# Nanobody substitutions against a Pseudonocardiales anti-sigma factor antagonist

The target was an anti-sigma factor antagonist from a Pseudonocardiales bacterium.

Target sequence: MDLQMVEHGPDARVVTVIGEVDALTAPELDHFLTAQLAVARLVVVNLDGVRFLASTGLRVLLEVNELAAQQDRHLRFVCNSPAANLTLETTGLREHFTFADTVPDALNPIA

Starting nanobody, numbered sequentially along the chain: QVQLVESGGGLVQPGGSLRLSCAASRSLSDFLLTGWYRQAPGKERESVASHYGRGGTWYADSVKGRFTISRDNAKNTVYLQMNSLKPEDTAVYYCTTVDLGTAVLSWGQGTQVTVSS

Structure prediction before any mutation:
Amino acid sequence: MDLQMVEHGPDARVVTVIGEVDALTAPELDHFLTAQLAVARLVVVNLDGVRFLASTGLRVLLEVNELAAQQDRHLRFVCNSPAANLTLETTGLREHFTFADTVPDALNPIA
Amino acid sequence: QVQLVESGGGLVQPGGSLRLSCAASRSLSDFLLTGWYRQAPGKERESVASHYGRGGTWYADSVKGRFTISRDNAKNTVYLQMNSLKPEDTAVYYCTTVDLGTAVLSWGQGTQVTVSS
């Protein structure tokens, strides 16, 4: 699993996740996203490069999503990965998250 | 494999309350998520409430403030407290689990809730 981060102004960060998110890699994802939420008001998680998303990865995403809400931070997701989308759809968890179609859309204020 | 057995459905007047129970055949710690779906006549199934992680909850907008999901880990039981019931809440309610290891979504047989004057 590779993690990339790009700052978008002083208030937003885009995290790109590449590879497999499973029991082996999920702790690193948790630590990384938690660190970004501590310093940015908006974190966008781009899952387009995820080839496999296990239930342990879903648990991290759910827990970080709850943490963001508790800290009055915004966490938004972009996912065009067929494998990750299948997992989100078959578990019924997609509606638990805030999705945008593209990273630029996720960075825009929505009225 | 998990068996999920719902109970507590019935007929109730608008403004009334019901408490649904779901007994699971396995420890609730085996699941990523436990929750409730519902399906009204002529509509698609929709998620109503979920309990996940160490205490996280999620609710559909249509039930927020009226429904409360909870669980008793010692009894392997999930609850849905439904208050201020409306005719629009009339549906078959399904207990659901997502397995922590496999991500498999499992369903109970459902229990009918009817809200009618």
């Amino acid at each position: 699993m590779d993690l990339q981060m790009v700052e978008h102004g002083p208030d937003a960060r885009v995290v790109t996740v590449i590879g497999e998110v499973d029991a082996l890699t999920a702790p690193e994802l948790d630590h990384f996203l938690t660190a970004q939420l501590a310093v940015a008001r908006l974190v966008v998680v781009n899952l387009d490069g995820v080839r496999f998303l296990a239930s342990t990865g879903l648990r991290v995403l759910l827990e970080v999503n709850e943490l963001a809400a508790q800290q009055d931070r915004h966490l938004r997701f972009v996912c065009n990965s067929p494998a990750a989308n299948l997992t989100l759809e078959t578990t019924g968890l997609r509606e638990h998250f805030t999705f945008a179609d593209t990273v630029p859309d996720a960075l825009n204020p929505i009225a | 494999q998990v068996q999920l057995v719902e109970s507590g459905g019935g007929l109730v007047q608008p403004g009334g309350s019901l408490r649904l129970s779901c007994a699971a055949s396995r420890s609730l710690s085996d699941f990523l998520l436990t929750g409730w779906y519902r399906q009204a006549p002529g509509k698609e199934r929709e998620s109503v409430a979920s309990h996940y992680g160490r205490g996280g909850t999620w609710y559909a907008d249509s039930v927020k403030g009226r429904f409360t999901i909870s669980r008793d880990n010692a009894k392997n039981t999930v609850y849905l407290q439904m208050n201020s019931l409306k005719p629009e809440d009339t549906a078959v309610y399904y207990c659901t689990t997502v397995d922590l290891g496999t991500a498999v979504l499992s369903w109970g047989q459902g229990t009918q809730v009817t809200v009618s004057s």

All structures and binding changes were predicted by a computational model rather than measured.

## Trial 1: S50D/L105F

Predicted binding after S50D/L105F deteriorated sharply from that of the starting design. Binder S50, in CDR2, had hydrogen-bonded to and packed against target H96, while binder L105, in CDR3, only grazed target T90 and T91. The variant could not be placed reliably on the target. A charge in place of the small hydroxyl may have been unfavorable, but the two effects could not be separated.

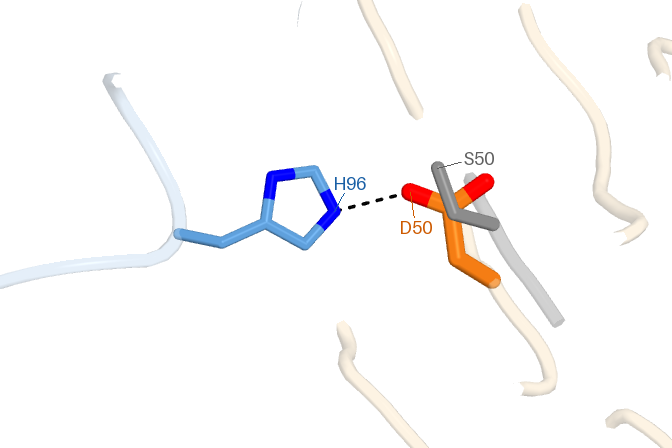
Binder S50D near target H96, with the old side chain in gray, the new one in orange and the target in blue. In every panel, a dashed line is a polar contact in that particular model; some don't hold up in repeat predictions, and the text doesn't count them.

## Trial 2: L33V/A103L

Computed against the starting design, L33V/A103L was positive for binding. In CDR1, the smaller valine preserved the contact with target L93. In CDR3, alanine had scarcely reached target S55 and T91, whereas leucine packed against both, although binder L100 lost its packing on target R59. Fuller nonpolar coverage at position 103 was a plausible source of the gain, but neither substitution was tested alone. Both were carried forward.

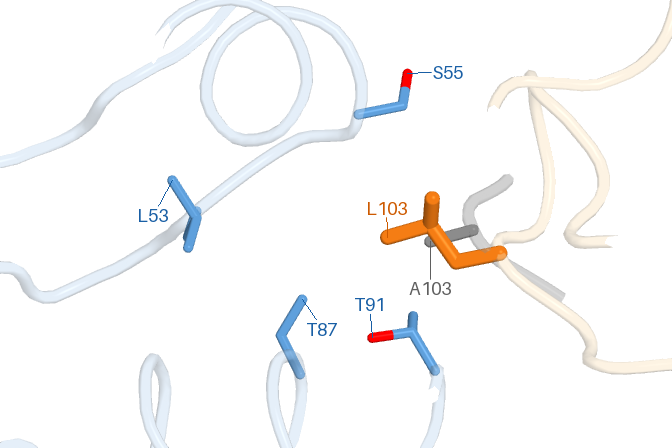
Binder A103L with target L53, S55, T87 and T91.

## Trial 3: Y52G/L105F

Y52G/L105F was expected to make binding much weaker than in the best design so far. Binder Y52, in CDR2, had rested against target L62 and hydrogen-bonded to its backbone, while binder L105 was peripheral. No dependable binding arrangement emerged. Glycine removed the whole ring and presumably left L62 uncovered, though L105F may also have contributed.

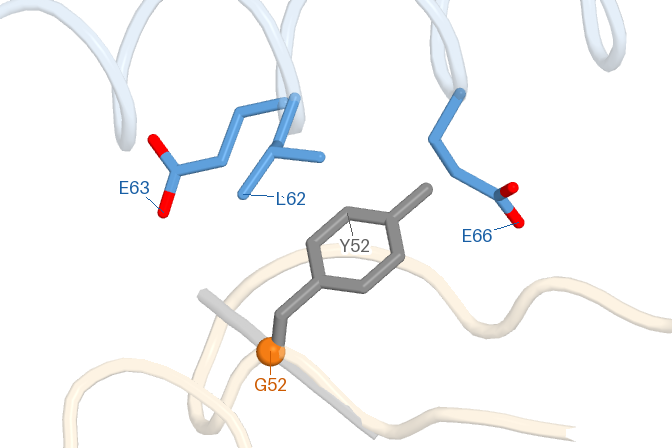
Binder Y52G, overlaid on the earlier design's pose, with target L62, E63 and E66.

## Trial 4: W58F

With W58F, predicted binding suffered. Binder W58, in CDR2, had packed on target H96, and phenylalanine contacted both H96 and E95. Elsewhere, binder L32 gained packing on target L62, binder Y52 reached target H96, and the backbone of binder G56 hydrogen-bonded to target E66. Y52 lost its hydrogen bond to the L62 backbone. These mostly added contacts did not explain the decline, and tryptophan was retained.

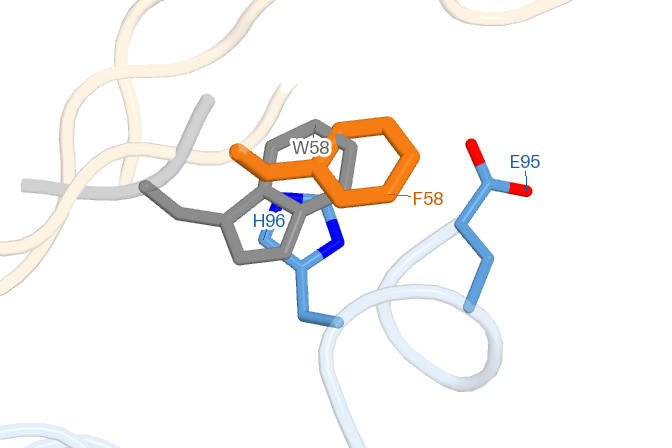
Binder W58F with target E95 and H96.

## Trial 5: V33I/Y52W

After V33I/Y52W, modelled binding deteriorated greatly. Binder V33 had contacted target L93, and binder Y52 had both packed on and hydrogen-bonded to target L62. The variant's position on the target was uncertain. Since leucine had been accommodated at position 33, the bulky tryptophan seemed the likelier cause, although isoleucine's different branching could not be excluded.

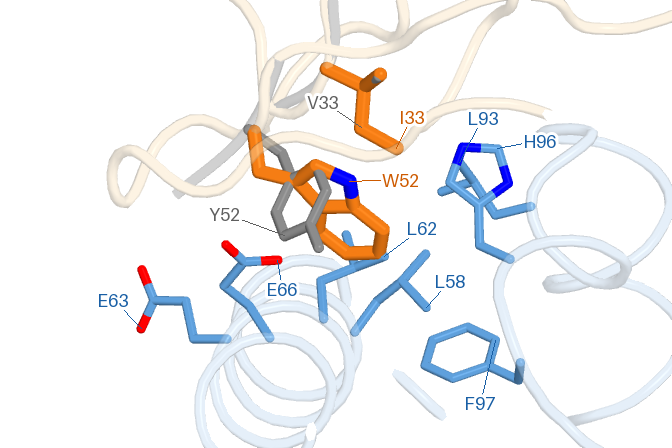
Binder V33I/Y52W, overlaid on the earlier design's pose, with target L58, L62, E63, E66, L93, H96 and F97.

## Trial 6: Y52G/G53F

Computed against the best design so far, Y52G/G53F was strongly negative for binding. The pair removed the ring that covered target L62 and added one at the next CDR2 position, where glycine had only brushed target R59 and E63. No reliable complex resulted. The relocated ring evidently could not stand in for Y52, and consecutive glycine exchanges may also have altered the loop's shape.

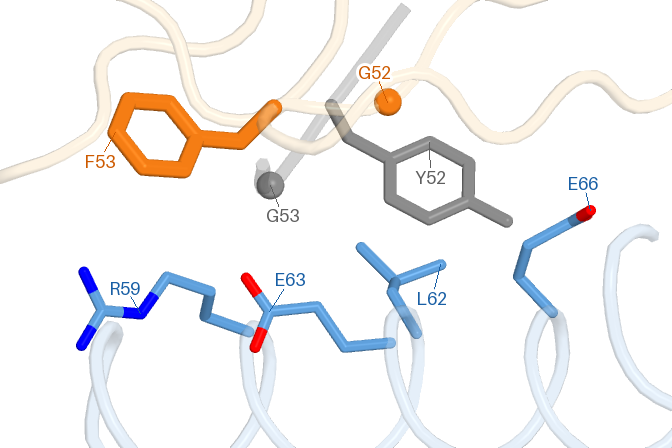
Binder Y52G/G53F with target R59, L62, E63 and E66.

## Trial 7: W58L

There was reason to expect that W58L would make binding far weaker. Replacing the tryptophan that lay against target H96 was enough to leave the binding mode unresolved. Leucine's larger penalty compared with phenylalanine suggested that hydrophobicity alone was insufficient, and that the histidine was better matched by tryptophan's broad, flat surface.

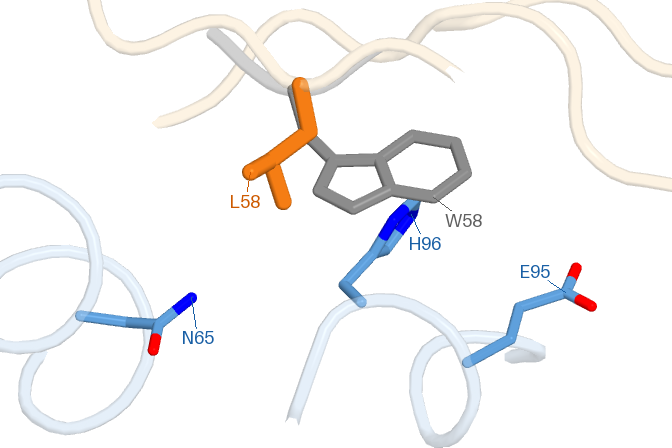
Binder W58L with target N65, E95 and H96.

## Trial 8: V33P/S50N

With V33P/S50N, predicted binding suffered severely. Binder V33 had packed on target L93 and binder S50 had hydrogen-bonded to target H96, but the variant had no trustworthy placement. Proline restricts the backbone and lacks an amide hydrogen, while asparagine needs more room than serine and positions its polar atoms differently. Either could have been responsible.

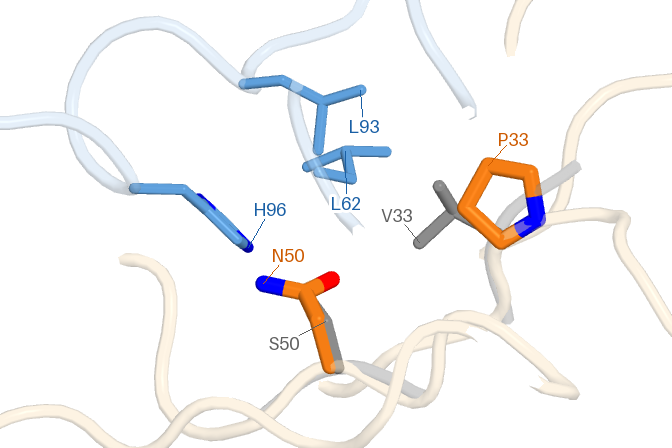
Binder V33P/S50N, overlaid on the earlier design's pose, with target L62, L93 and H96.

## Trial 9: V98F

Modelled binding after V98F deteriorated markedly. Binder V98, in CDR3, had packed against target T91, and with phenylalanine the complex could no longer be modelled with confidence. As this was the only substitution, a reasonable inference was that the space beside T91 suited a compact side chain and could not hold a ring.

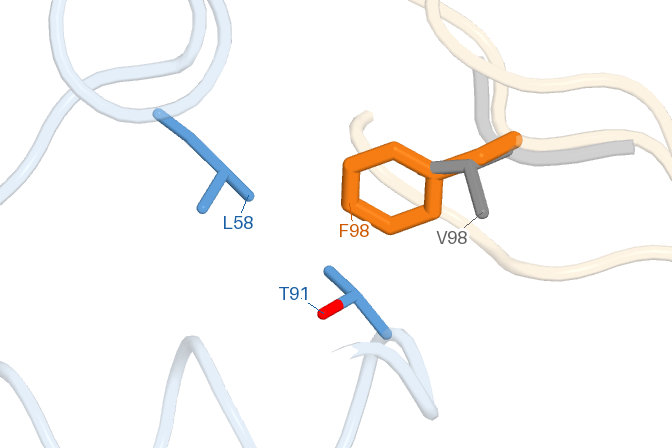
Binder V98F, overlaid on the earlier design's pose, with target L58 and T91.

## Trial 10: L32E/G56S

Computed against the best design so far, L32E/G56S was heavily negative for binding. Binder L32, in CDR1, had packed on target L58 and R59, while binder G56, in CDR2, made only a glancing contact with target E66. The variant found no well-defined position. Glutamate might in principle pair with R59, but it would also put a charge against nonpolar L58, which may have cost more. The share of G56S was unknown.

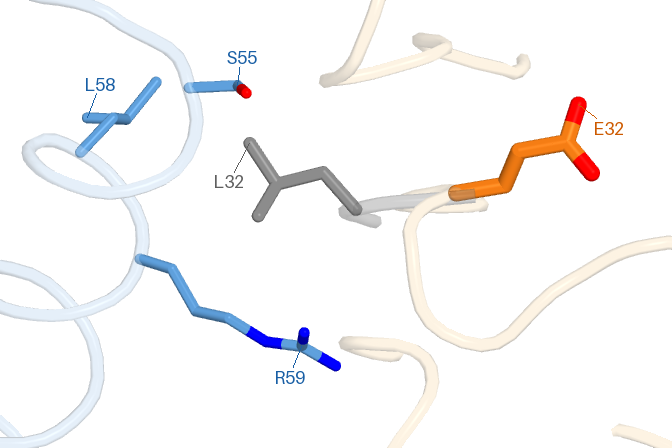
Binder L32E with target S55, L58 and R59.

## Trial 11: Y52F/L100N

Y52F/L100N was expected to make binding stronger. Phenylalanine gave up the hydrogen bond to the backbone of target L62 but kept the packing, suggesting that the ring mattered more than the hydroxyl. In CDR3, asparagine preserved the backbone hydrogen bond from position 100 to target S55 and added one to target R59, an interaction that leucine's side chain could not make. The gain could not be assigned to either substitution alone, and both were carried forward.

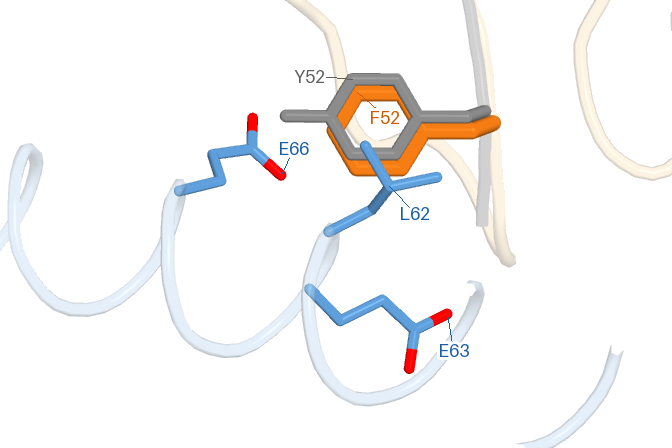
Binder Y52F with target L62, E63 and E66.

## Trial 12: L32R/L103K

With L32R/L103K, predicted binding suffered greatly relative to the best design so far. Binder L32 had packed on target L58 and R59, and binder L103 now lay against target S55, L58 and T91. No credible complex was obtained. Both substitutions brought positive charge toward nonpolar L58 and the already positive R59, so charge burial and repulsion were plausible causes.

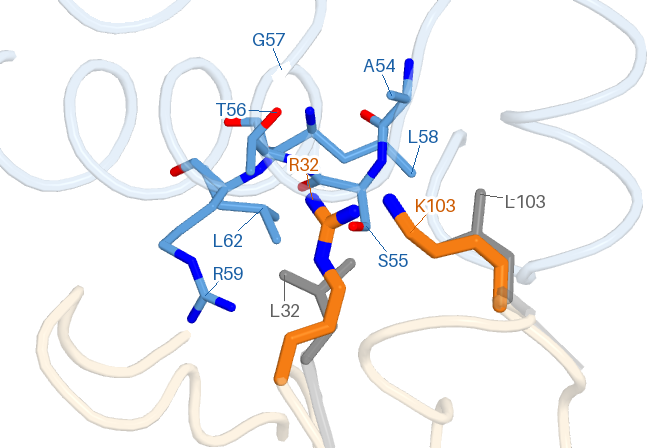
Binder L32R/L103K, overlaid on the earlier design's pose, with target A54, S55, T56, G57, L58, R59 and L62.

## Trial 13: L32N/L105F

After L32N/L105F, computed binding deteriorated steeply, and the nanobody's placement became uncertain. Asparagine, though similar to leucine in size, offered a polar amide where a nonpolar side chain had met target L58 and R59. This was consistent with a need for hydrophobicity at position 32. However, L105F, at the interface edge near target T90 and T91, had also appeared only in poorly ranked pairs.

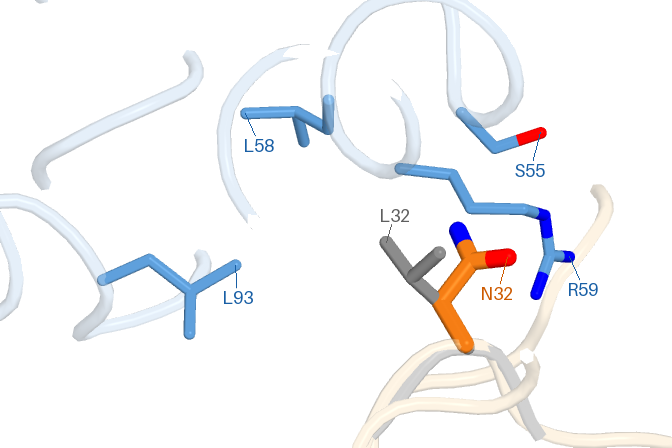
Binder L32N, overlaid on the earlier design's pose, with target S55, L58, R59 and L93.

## Trial 14: G53R/L103F

Computed against the best design so far, G53R/L103F was strongly negative for binding. Binder G53 had made slight contact with target R59 and E63, and binder L103 had fitted against target S55, L58 and T91. The variant yielded no dependable arrangement. Arginine could have crowded or repelled R59 despite the nearby glutamate, or the rigid phenylalanine could have overfilled leucine's site.

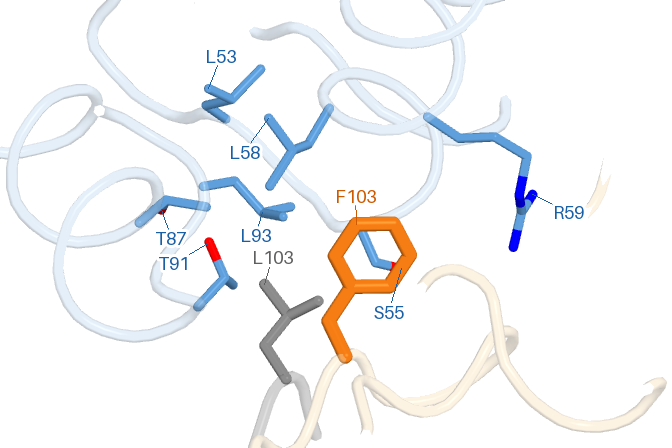
Binder L103F with target L53, S55, L58, R59, T87, T91 and L93.

## Trial 15: W58Y

There was reason to expect that W58Y would make binding much weaker. In the best design so far, binder W58 both packed on target H96 and hydrogen-bonded to its backbone. With tyrosine, the binding mode was unresolved. Together with the phenylalanine and leucine results, this suggested a preference for the size and shape of the indole, which a smaller ring did not reproduce even with a polar group.

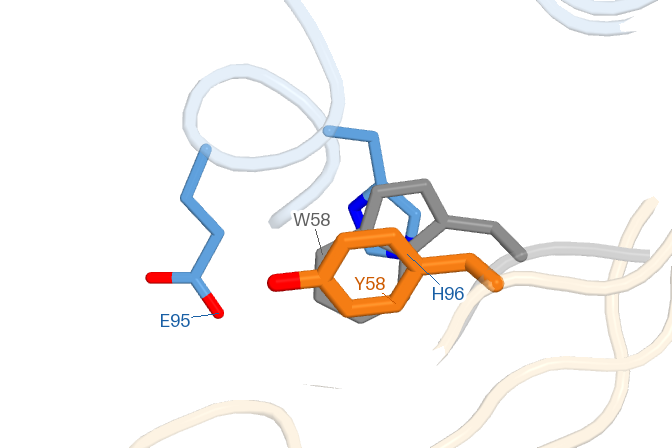
Binder W58Y with target E95 and H96.

## Trial 16: N100Y

With N100Y, predicted binding improved. Like asparagine, tyrosine hydrogen-bonded to target R59 and kept the backbone hydrogen bond to target S55, but it also packed against S55. The gain came despite the loss of a salt bridge between binder R54 and target E63. Tyrosine probably suited this site because it combined a polar group for the arginine with a ring for packing, and it was retained.

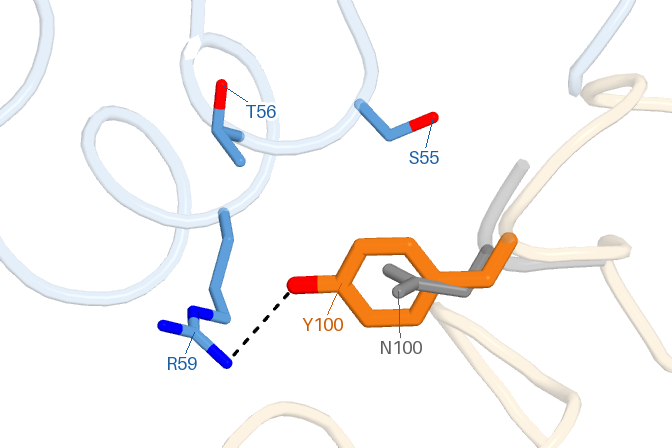
Binder N100Y with target S55, T56 and R59.

## Final design and target preferences

The best design overall came from trial 16 and carried L33V/Y52F/L100Y/A103L relative to the start. Its interface was modelled with confidence, and its predicted binding was far better than that of the starting nanobody.

Final sequence: QVQLVESGGGLVQPGGSLRLSCAASRSLSDFLVTGWYRQAPGKERESVASHFGRGGTWYADSVKGRFTISRDNAKNTVYLQMNSLKPEDTAVYYCTTVDYGTLVLSWGQGTQVTVSS

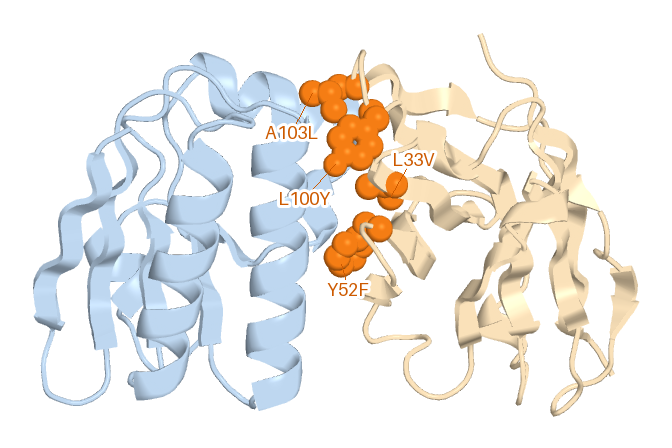
The final complex, with the target in pale blue, the binder in pale orange and side chains differing from the start as orange spheres.

The predictions favored aliphatic side chains over the target's central, largely helical surface: binder L32 against target L58 and R59, V33 against L93, a compact V98 against T91, and L103 against S55, L58 and T91. At binder position 52 they favored a single aromatic ring, with F52 covering target L62, E63 and E66. At position 100 they favored tyrosine, which could both pack on target S55 and hydrogen-bond to target R59.

Around target H96, the predictions favored binder W58, which outperformed every replacement tried, alongside the small hydroxyl of binder S50. Hydrogen bonds involving backbone atoms completed the interface, linking binder T57 to target E66 and binder framework residues Y37 and S47 to target G92 and E95, respectively.

The clearest changes to avoid, according to the predictions, were replacing binder W58 and placing phenylalanine at position 98. Evidence from paired substitutions was less certain. It argued against polar or charged residues at binder position 32, proline at 33, aspartate or asparagine at 50, glycine or tryptophan at 52, bulky residues at 53, lysine or phenylalanine at 103, and phenylalanine at 105.